Designing a minibinder against YbgC

The target is YbgC, an acyl-CoA thioesterase from Helicobacter.

Target sequence: MRCRVYYEDTDSEGVVYHANYLKYCERARSEFFFKQNVLPENEEGVFVIRSIKADFFTPASLGQVLEIRTQIKELRKVFVVLFQEIYCIQNASLEPMKPFKVFASEIKFGFVNRSTYSPIAIPKLFKELLNAI

Starting 93-residue minibinder: QEENELEMRFPLGNGKRVLIPIQKIKDGNAIIKIYVRDDDDDDDDDDDEEEEAYGYFDPATDTIEFVTSAVSEFLKELAKEAVDFFKVVRRSF

The target's site includes an exposed strand running from F47 to F56 and a neighboring helix bearing H18, A19, L22 and R29. The binder pairs its first strand with that strand and lays its helix and tail alongside. All structures and effects described here are computer predictions, not measurements.

Each trial mutates the reference, the best design so far, and is compared with it. Mutations are always in the binder, and target residues are marked as such.

1. What does E2V/E3T/F10W do to predicted affinity? E2 forms a salt bridge with target R50, E3 grazes that arginine, and F10 rests on target H18 and F56. Result: It lowers it, and no reliable pose emerges. Tryptophan may be too bulky here, or the lost charges may matter; the trial cannot separate them.

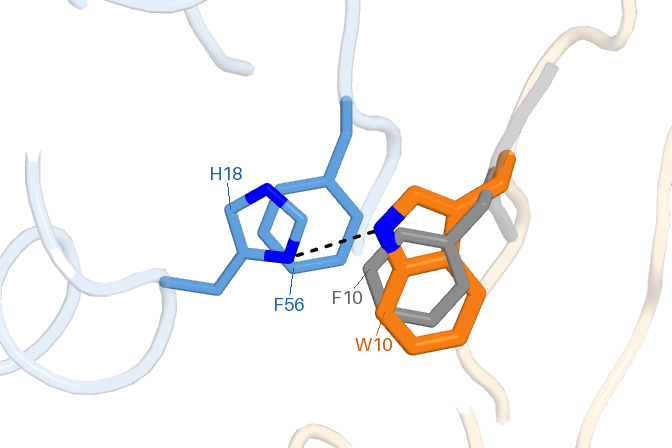
F10W beside target H18 and F56, with the old side chain gray, the new one orange and target residues blue. Throughout, dashed lines are the polar contacts of just the one model drawn; the text goes by what most predictions agree on, which may be fewer bonds.

2. Is any binding benefit expected from E7D/F10Y/F85N? E7 makes backbone hydrogen bonds to target I52 and A54, F10 meets target H18 and F56, and helix residue F85 sits among target L22, I52, A54, F56 and F103. Result: None. The set is a predicted liability and leaves the pose uncertain. Polar asparagine plausibly suits that greasy patch poorly, though the other mutations may contribute.

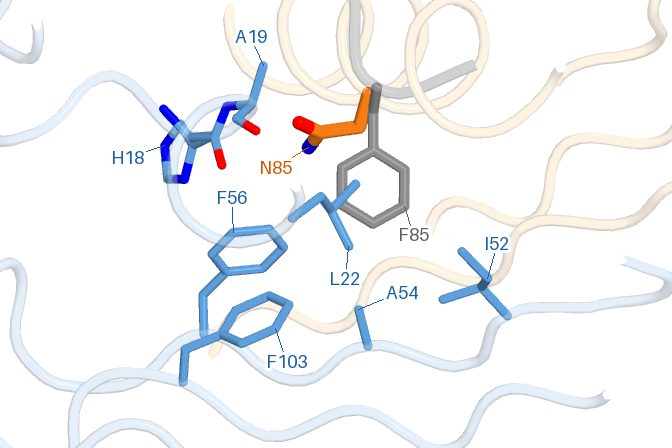
F85N with target L22, I52, A54, F56 and F103.

3. Would dropping E2M/N4W/S92Y mean missing a better binder? E2 pairs with target R50, N4 brushes target I49 and R50, and S92 lies loosely near target E26, R29, F47 and I49. Result: No, it is predicted to bind about the same. M2 reaches target Y117 and W4 leans on target R50, while Y92 makes little contact. Gains and losses in helix packing may cancel.

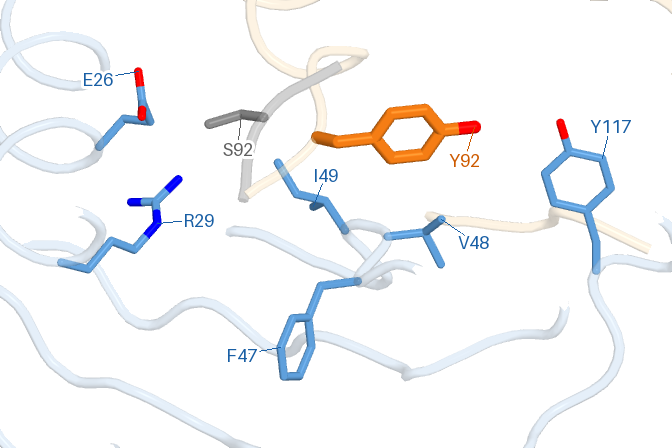
S92Y near target E26, R29, F47 and I49.

4. Should E2D/S92D/F93V count as a gain-of-binding variant? E2 has its salt bridge and S92 its light contacts. Terminal F93 nestles against target R29, P40, F47 and F109. Result: No, it loses predicted binding and has no dependable pose. Valine may underfill the ring's pocket, and D92 may be repelled by target E26.

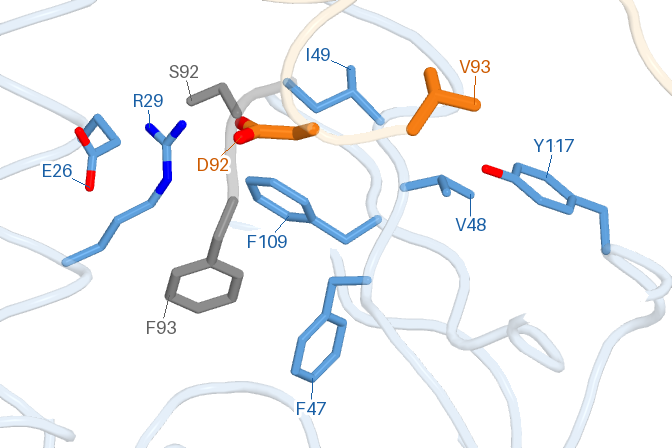
F93V and S92D, overlaid on the reference pose, near target E26, R29, F47 and F109.

5. How does E7L/F10T/S92Y affect predicted affinity? E7 pairs with the target strand, F10 covers target H18 and F56, and S92 is peripheral. Result: It lowers it sharply, leaving no trustworthy pose. S92Y is tolerated in trial 3, so suspicion falls on the strand mutations, perhaps on the small, polar threonine.

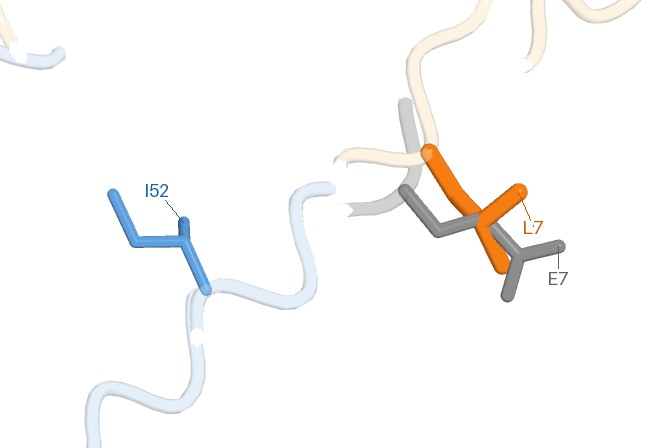
E7L beside target I52.

6. Does E5D/E7K/M8R bring a predicted benefit? The backbones of E5 and E7 bond to target R50, I52 and A54, while M8 touches target F56. Result: No, it is a severe liability, and the pose is unresolved. Arginine may bring charge into a nonpolar contact, and aspartate generally favors strands less than glutamate does.

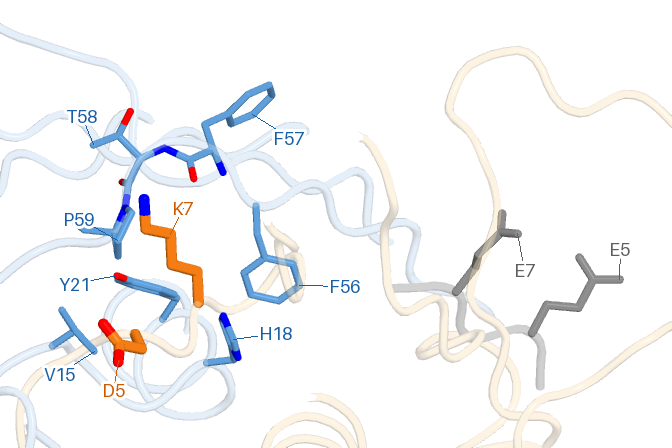
E5D and E7K, overlaid on the reference pose, with target H18, Y21, F56 and F57 among the residues drawn.

7. Would skipping N4M mean missing a better binder? N4, early in the binder's strand, only skims target I49 and R50. Result: Yes, it is predicted to bind better and becomes the reference. M4 packs against target I49, and binder F85 gains contact with target H18. A flexible, nonpolar side chain probably suits the isoleucine better than a short amide does.

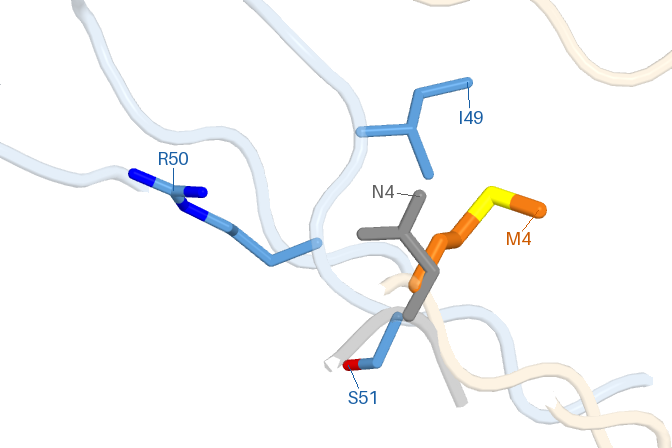
N4M beside target I49, R50 and S51.

8. Is M8Y a gain-of-binding variant? M8 lies against the ring of target F56. Result: No, predicted binding falls steeply, with no convincing pose. Methionine can bend into tight spaces, whereas a rigid ring with a hydroxyl probably cannot fit. A need for a slim, nonpolar residue would also agree with trial 6.

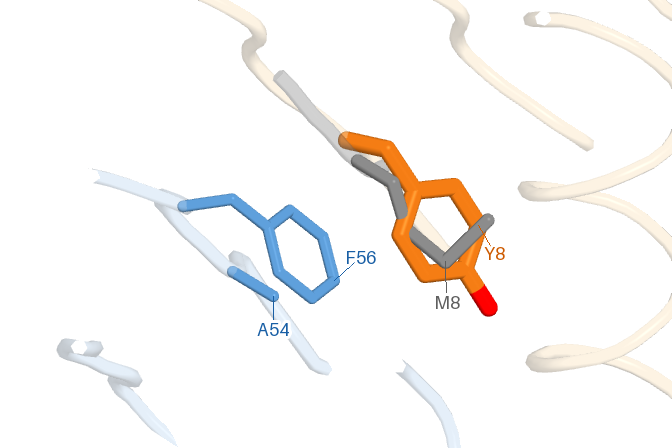
M8Y beside target A54 and F56.

9. What does E5A/L6K/F10Y do to predicted affinity? E5 bonds to the target strand through its backbone, L6 rests on target I52, and F10 on target H18 and F56. Result: It lowers it greatly, and the binder finds no clear pose. Lysine against an isoleucine is a plausible cause, but tyrosine at position 10 may share the blame.

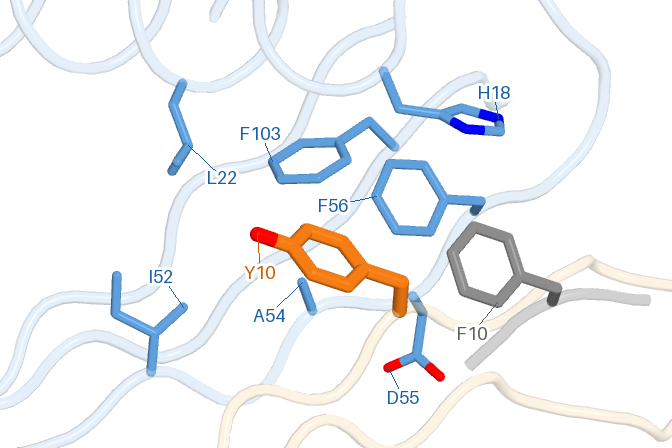
F10Y, overlaid on the reference pose, with target H18, L22, A54 and F56.

10. Is any benefit expected from F10I? The F10 ring contacts target H18 and F56. Result: Yes, a large predicted benefit, and this becomes the reference. I10 keeps both partners, and binder M8 now reaches target H18 too. Isoleucine favors strands and may pack more neatly than a ring. It also stays fully nonpolar, unlike the similarly branched threonine of trial 5.

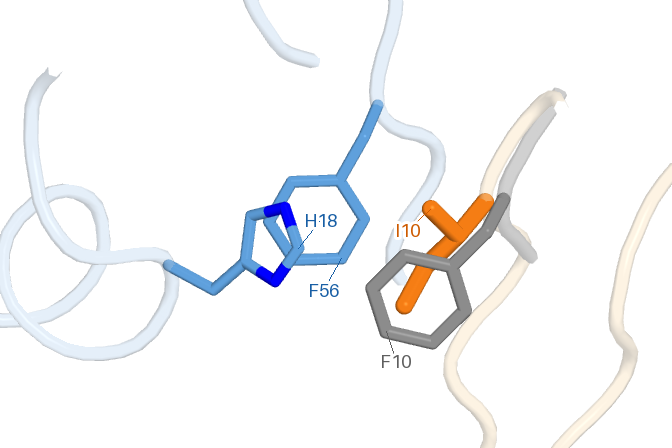
F10I beside target H18 and F56.

11. Would leaving out E7T mean missing a better binder? E7 hydrogen-bonds through its backbone to target I52 and A54. Result: No, predicted binding is about the same. T7 keeps those bonds, which suggests that the backbone does the work here and the negative charge is dispensable.

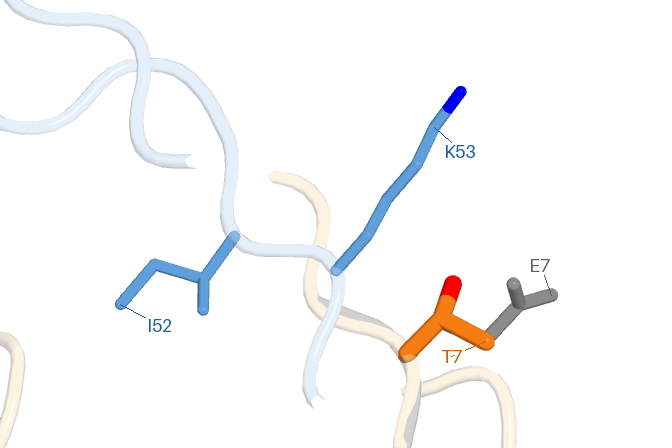
E7T near target I52 and K53.

12. Should E2N/E3S/E5K count as a gain-of-binding variant? In the current reference, E2 rests on target Y117, E3 grazes target R50, and E5 pairs with target R50 and I52. Result: No, predicted binding is neutral. N2 has no stable partner, S3 remains marginal, K5 preserves the backbone bonds, and binder R9 gains contact with target K53. These three acidic side chains seem to contribute little overall.

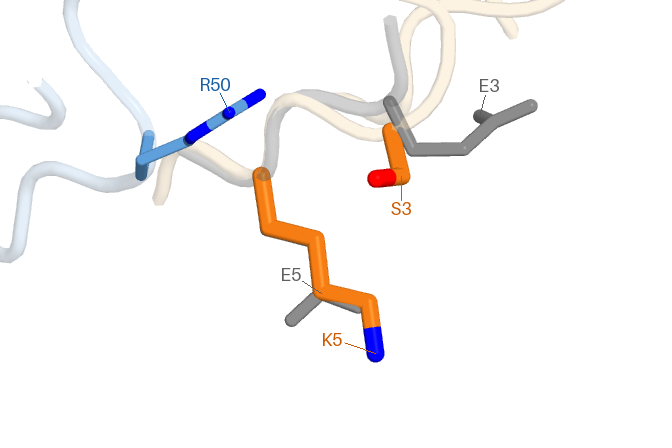
E5K and E3S near target R50.

13. How does V89A affect predicted affinity? V89, in the helix, packs against target I49 and I52. Result: It lowers it. A89 makes only glancing contact with those residues and target L22, so the shorter side chain probably leaves a gap in this reference.

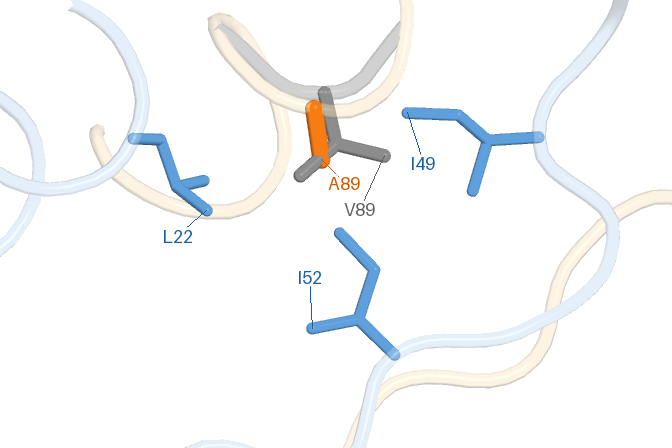
V89A with target L22, I49 and I52.

14. Does E2N/I64Y/V89A bring a predicted benefit? E2 touches target Y117, I64 lies in the binder's fifth strand with no steady partner on the target, and V89 meets target I49 and I52. Result: Yes, and all three mutations enter the reference. N2 keeps target Y117, Y64 stays off the interface, and A89 again makes little contact. Binder V88 gains target A19, while binder F85 loses target H18. These contacts do not explain the gain. Y64 might adjust the binder's own packing, but it is never tested alone.

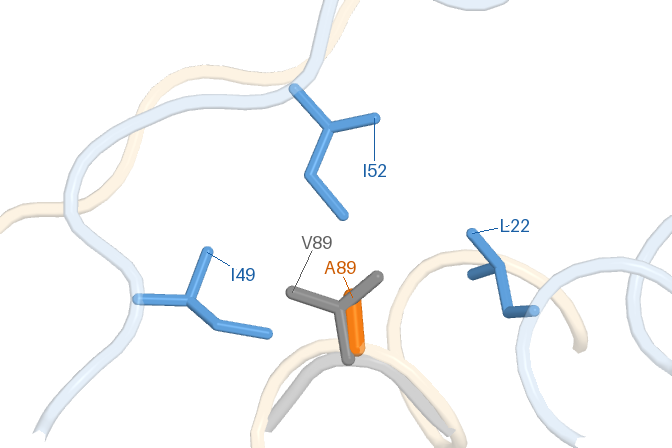
V89A, as part of E2N/I64Y/V89A, with target L22, I49 and I52.

15. Would dropping E3D mean missing a better binder? E3 sits in the opening loop, just brushing target I49 and R50. Result: No, it is expected to bind about equally well. D3 keeps the charge and the same faint contacts, so side-chain length appears unimportant here.

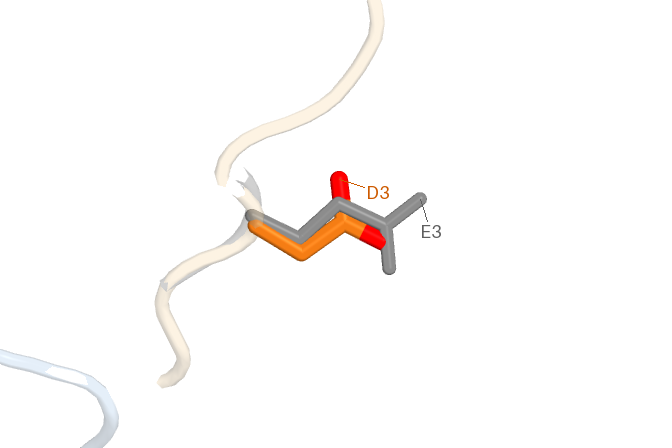
E3D, with no target residue close enough to be drawn.

16. Is E5K a gain-of-binding variant? E5 makes backbone hydrogen bonds with target R50 and I52. Result: No, predicted binding holds steady. K5 retains both bonds. Tolerance of a charge reversal beside an arginine suggests that the side chain faces solvent.

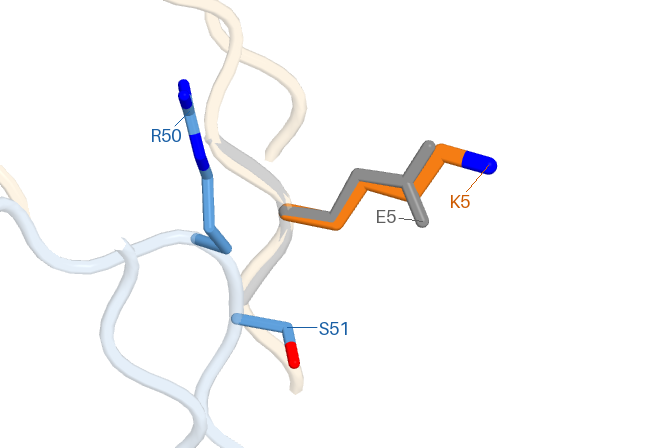
E5K near target R50 and S51.

17. What does F85I do to predicted affinity? F85 now spans target A19 and L22 on the helix and target A54 and F56 on the strand. Result: It lowers it sharply. I85 touches target H18, A19 and L22 but loses both strand residues, and binder V88 loses target A19. Isoleucine seems too short to bridge the groove, so being hydrophobic is not enough.

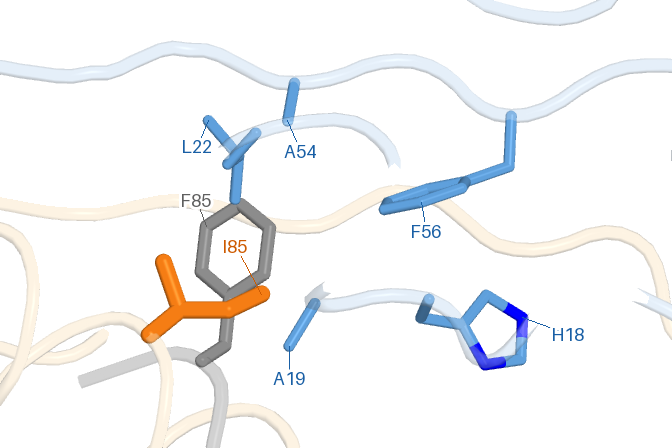
F85I with target H18, A19, L22, A54 and F56.

18. Is any benefit expected from I25T? I25 is in the binder's second strand and has no lasting contact with the target. Result: No predicted benefit and no harm. T25 also stays clear of the target, and its branched shape probably preserves the strand.

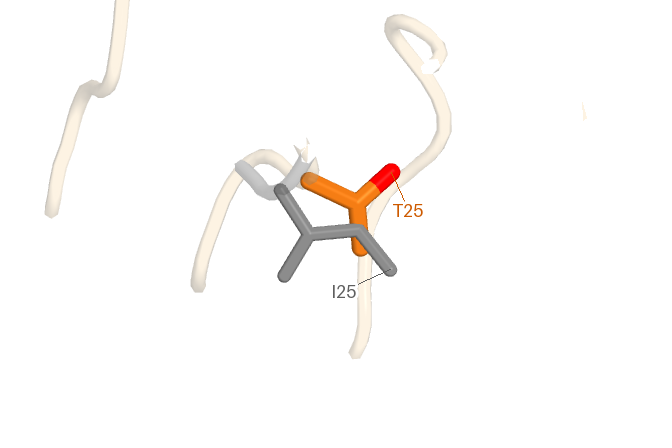
I25T, with no target residue near enough to appear.

19. Would passing over E5Y/F85L/F93L mean missing a better binder? E5 pairs with the target strand, F85 bridges the groove, and F93 lies among target R29, S30, F33, P40, F47 and F109. Result: No, predicted binding declines steeply. Y5 keeps its backbone bonds and adds target S51. L85 picks up target H18 but loses target A54. L93 no longer packs on target S30, F33 or P40, and its backbone bond moves from target R29 to S30. The leucines probably underfill both pockets, though their separate effects are unknown.

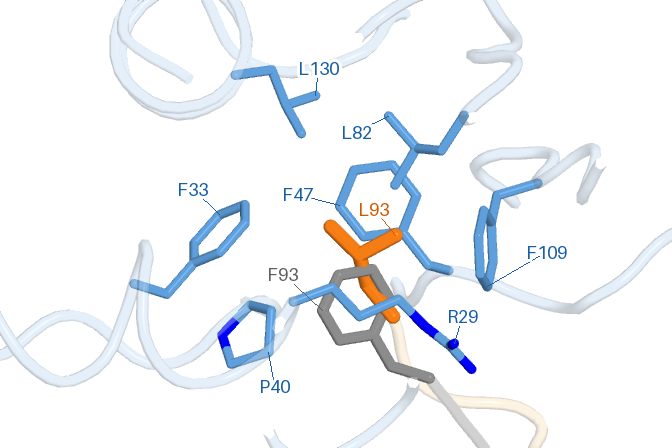
F93L with target R29, F33, P40, F47 and F109.

The best design comes from trial 14 and carries E2N/N4M/F10I/I64Y/V89A. It is predicted to bind far better than the start, with a confidently modelled interface.

Final sequence: QNEMELEMRIPLGNGKRVLIPIQKIKDGNAIIKIYVRDDDDDDDDDDDEEEEAYGYFDPATDTYEFVTSAVSEFLKELAKEAVDFFKVARRSF

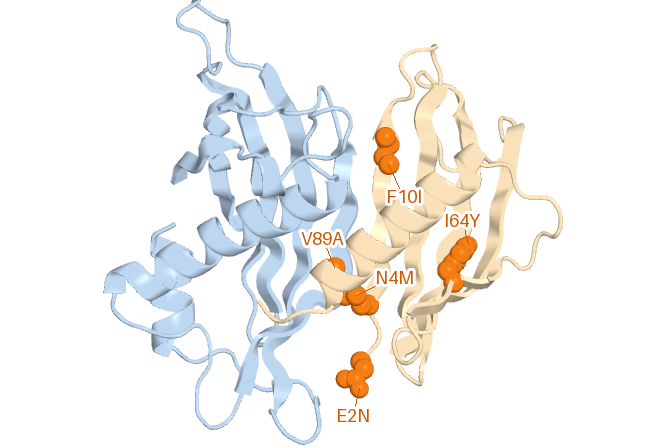
The whole final complex, with the target pale blue, the binder pale orange and side chains that differ from the start as orange spheres.

The predictions favor a binder whose residues 5, 7 and 9 pair their backbones with the target strand from R50 to F56. Side chains have some freedom here, since K5 and T7 are tolerated, while R9 keeps a salt bridge to target D55. The intervening positions favor nonpolar side chains of moderate size: methionine at 4 against target I49, leucine at 6 against target I52, and methionine at 8 and isoleucine at 10 against target H18 and F56.

The predictions also favor phenylalanine at 85, bridging the target's helix and strand. Keeping it at 93, against target R29, F47 and F109, looks prudent, although that position is only changed in combination. Binder E81 adds a hydrogen bond to target H18, and binder V88 covers target A19, L22 and K23.

The mutations to avoid are tyrosine at 8, isoleucine at 85 and alanine at 89 on its own, although A89 is accepted alongside E2N/I64Y. Evidence from combined mutations also argues, less firmly, against charge at 6 or 8, larger rings or polar groups at 10, and smaller side chains at either phenylalanine.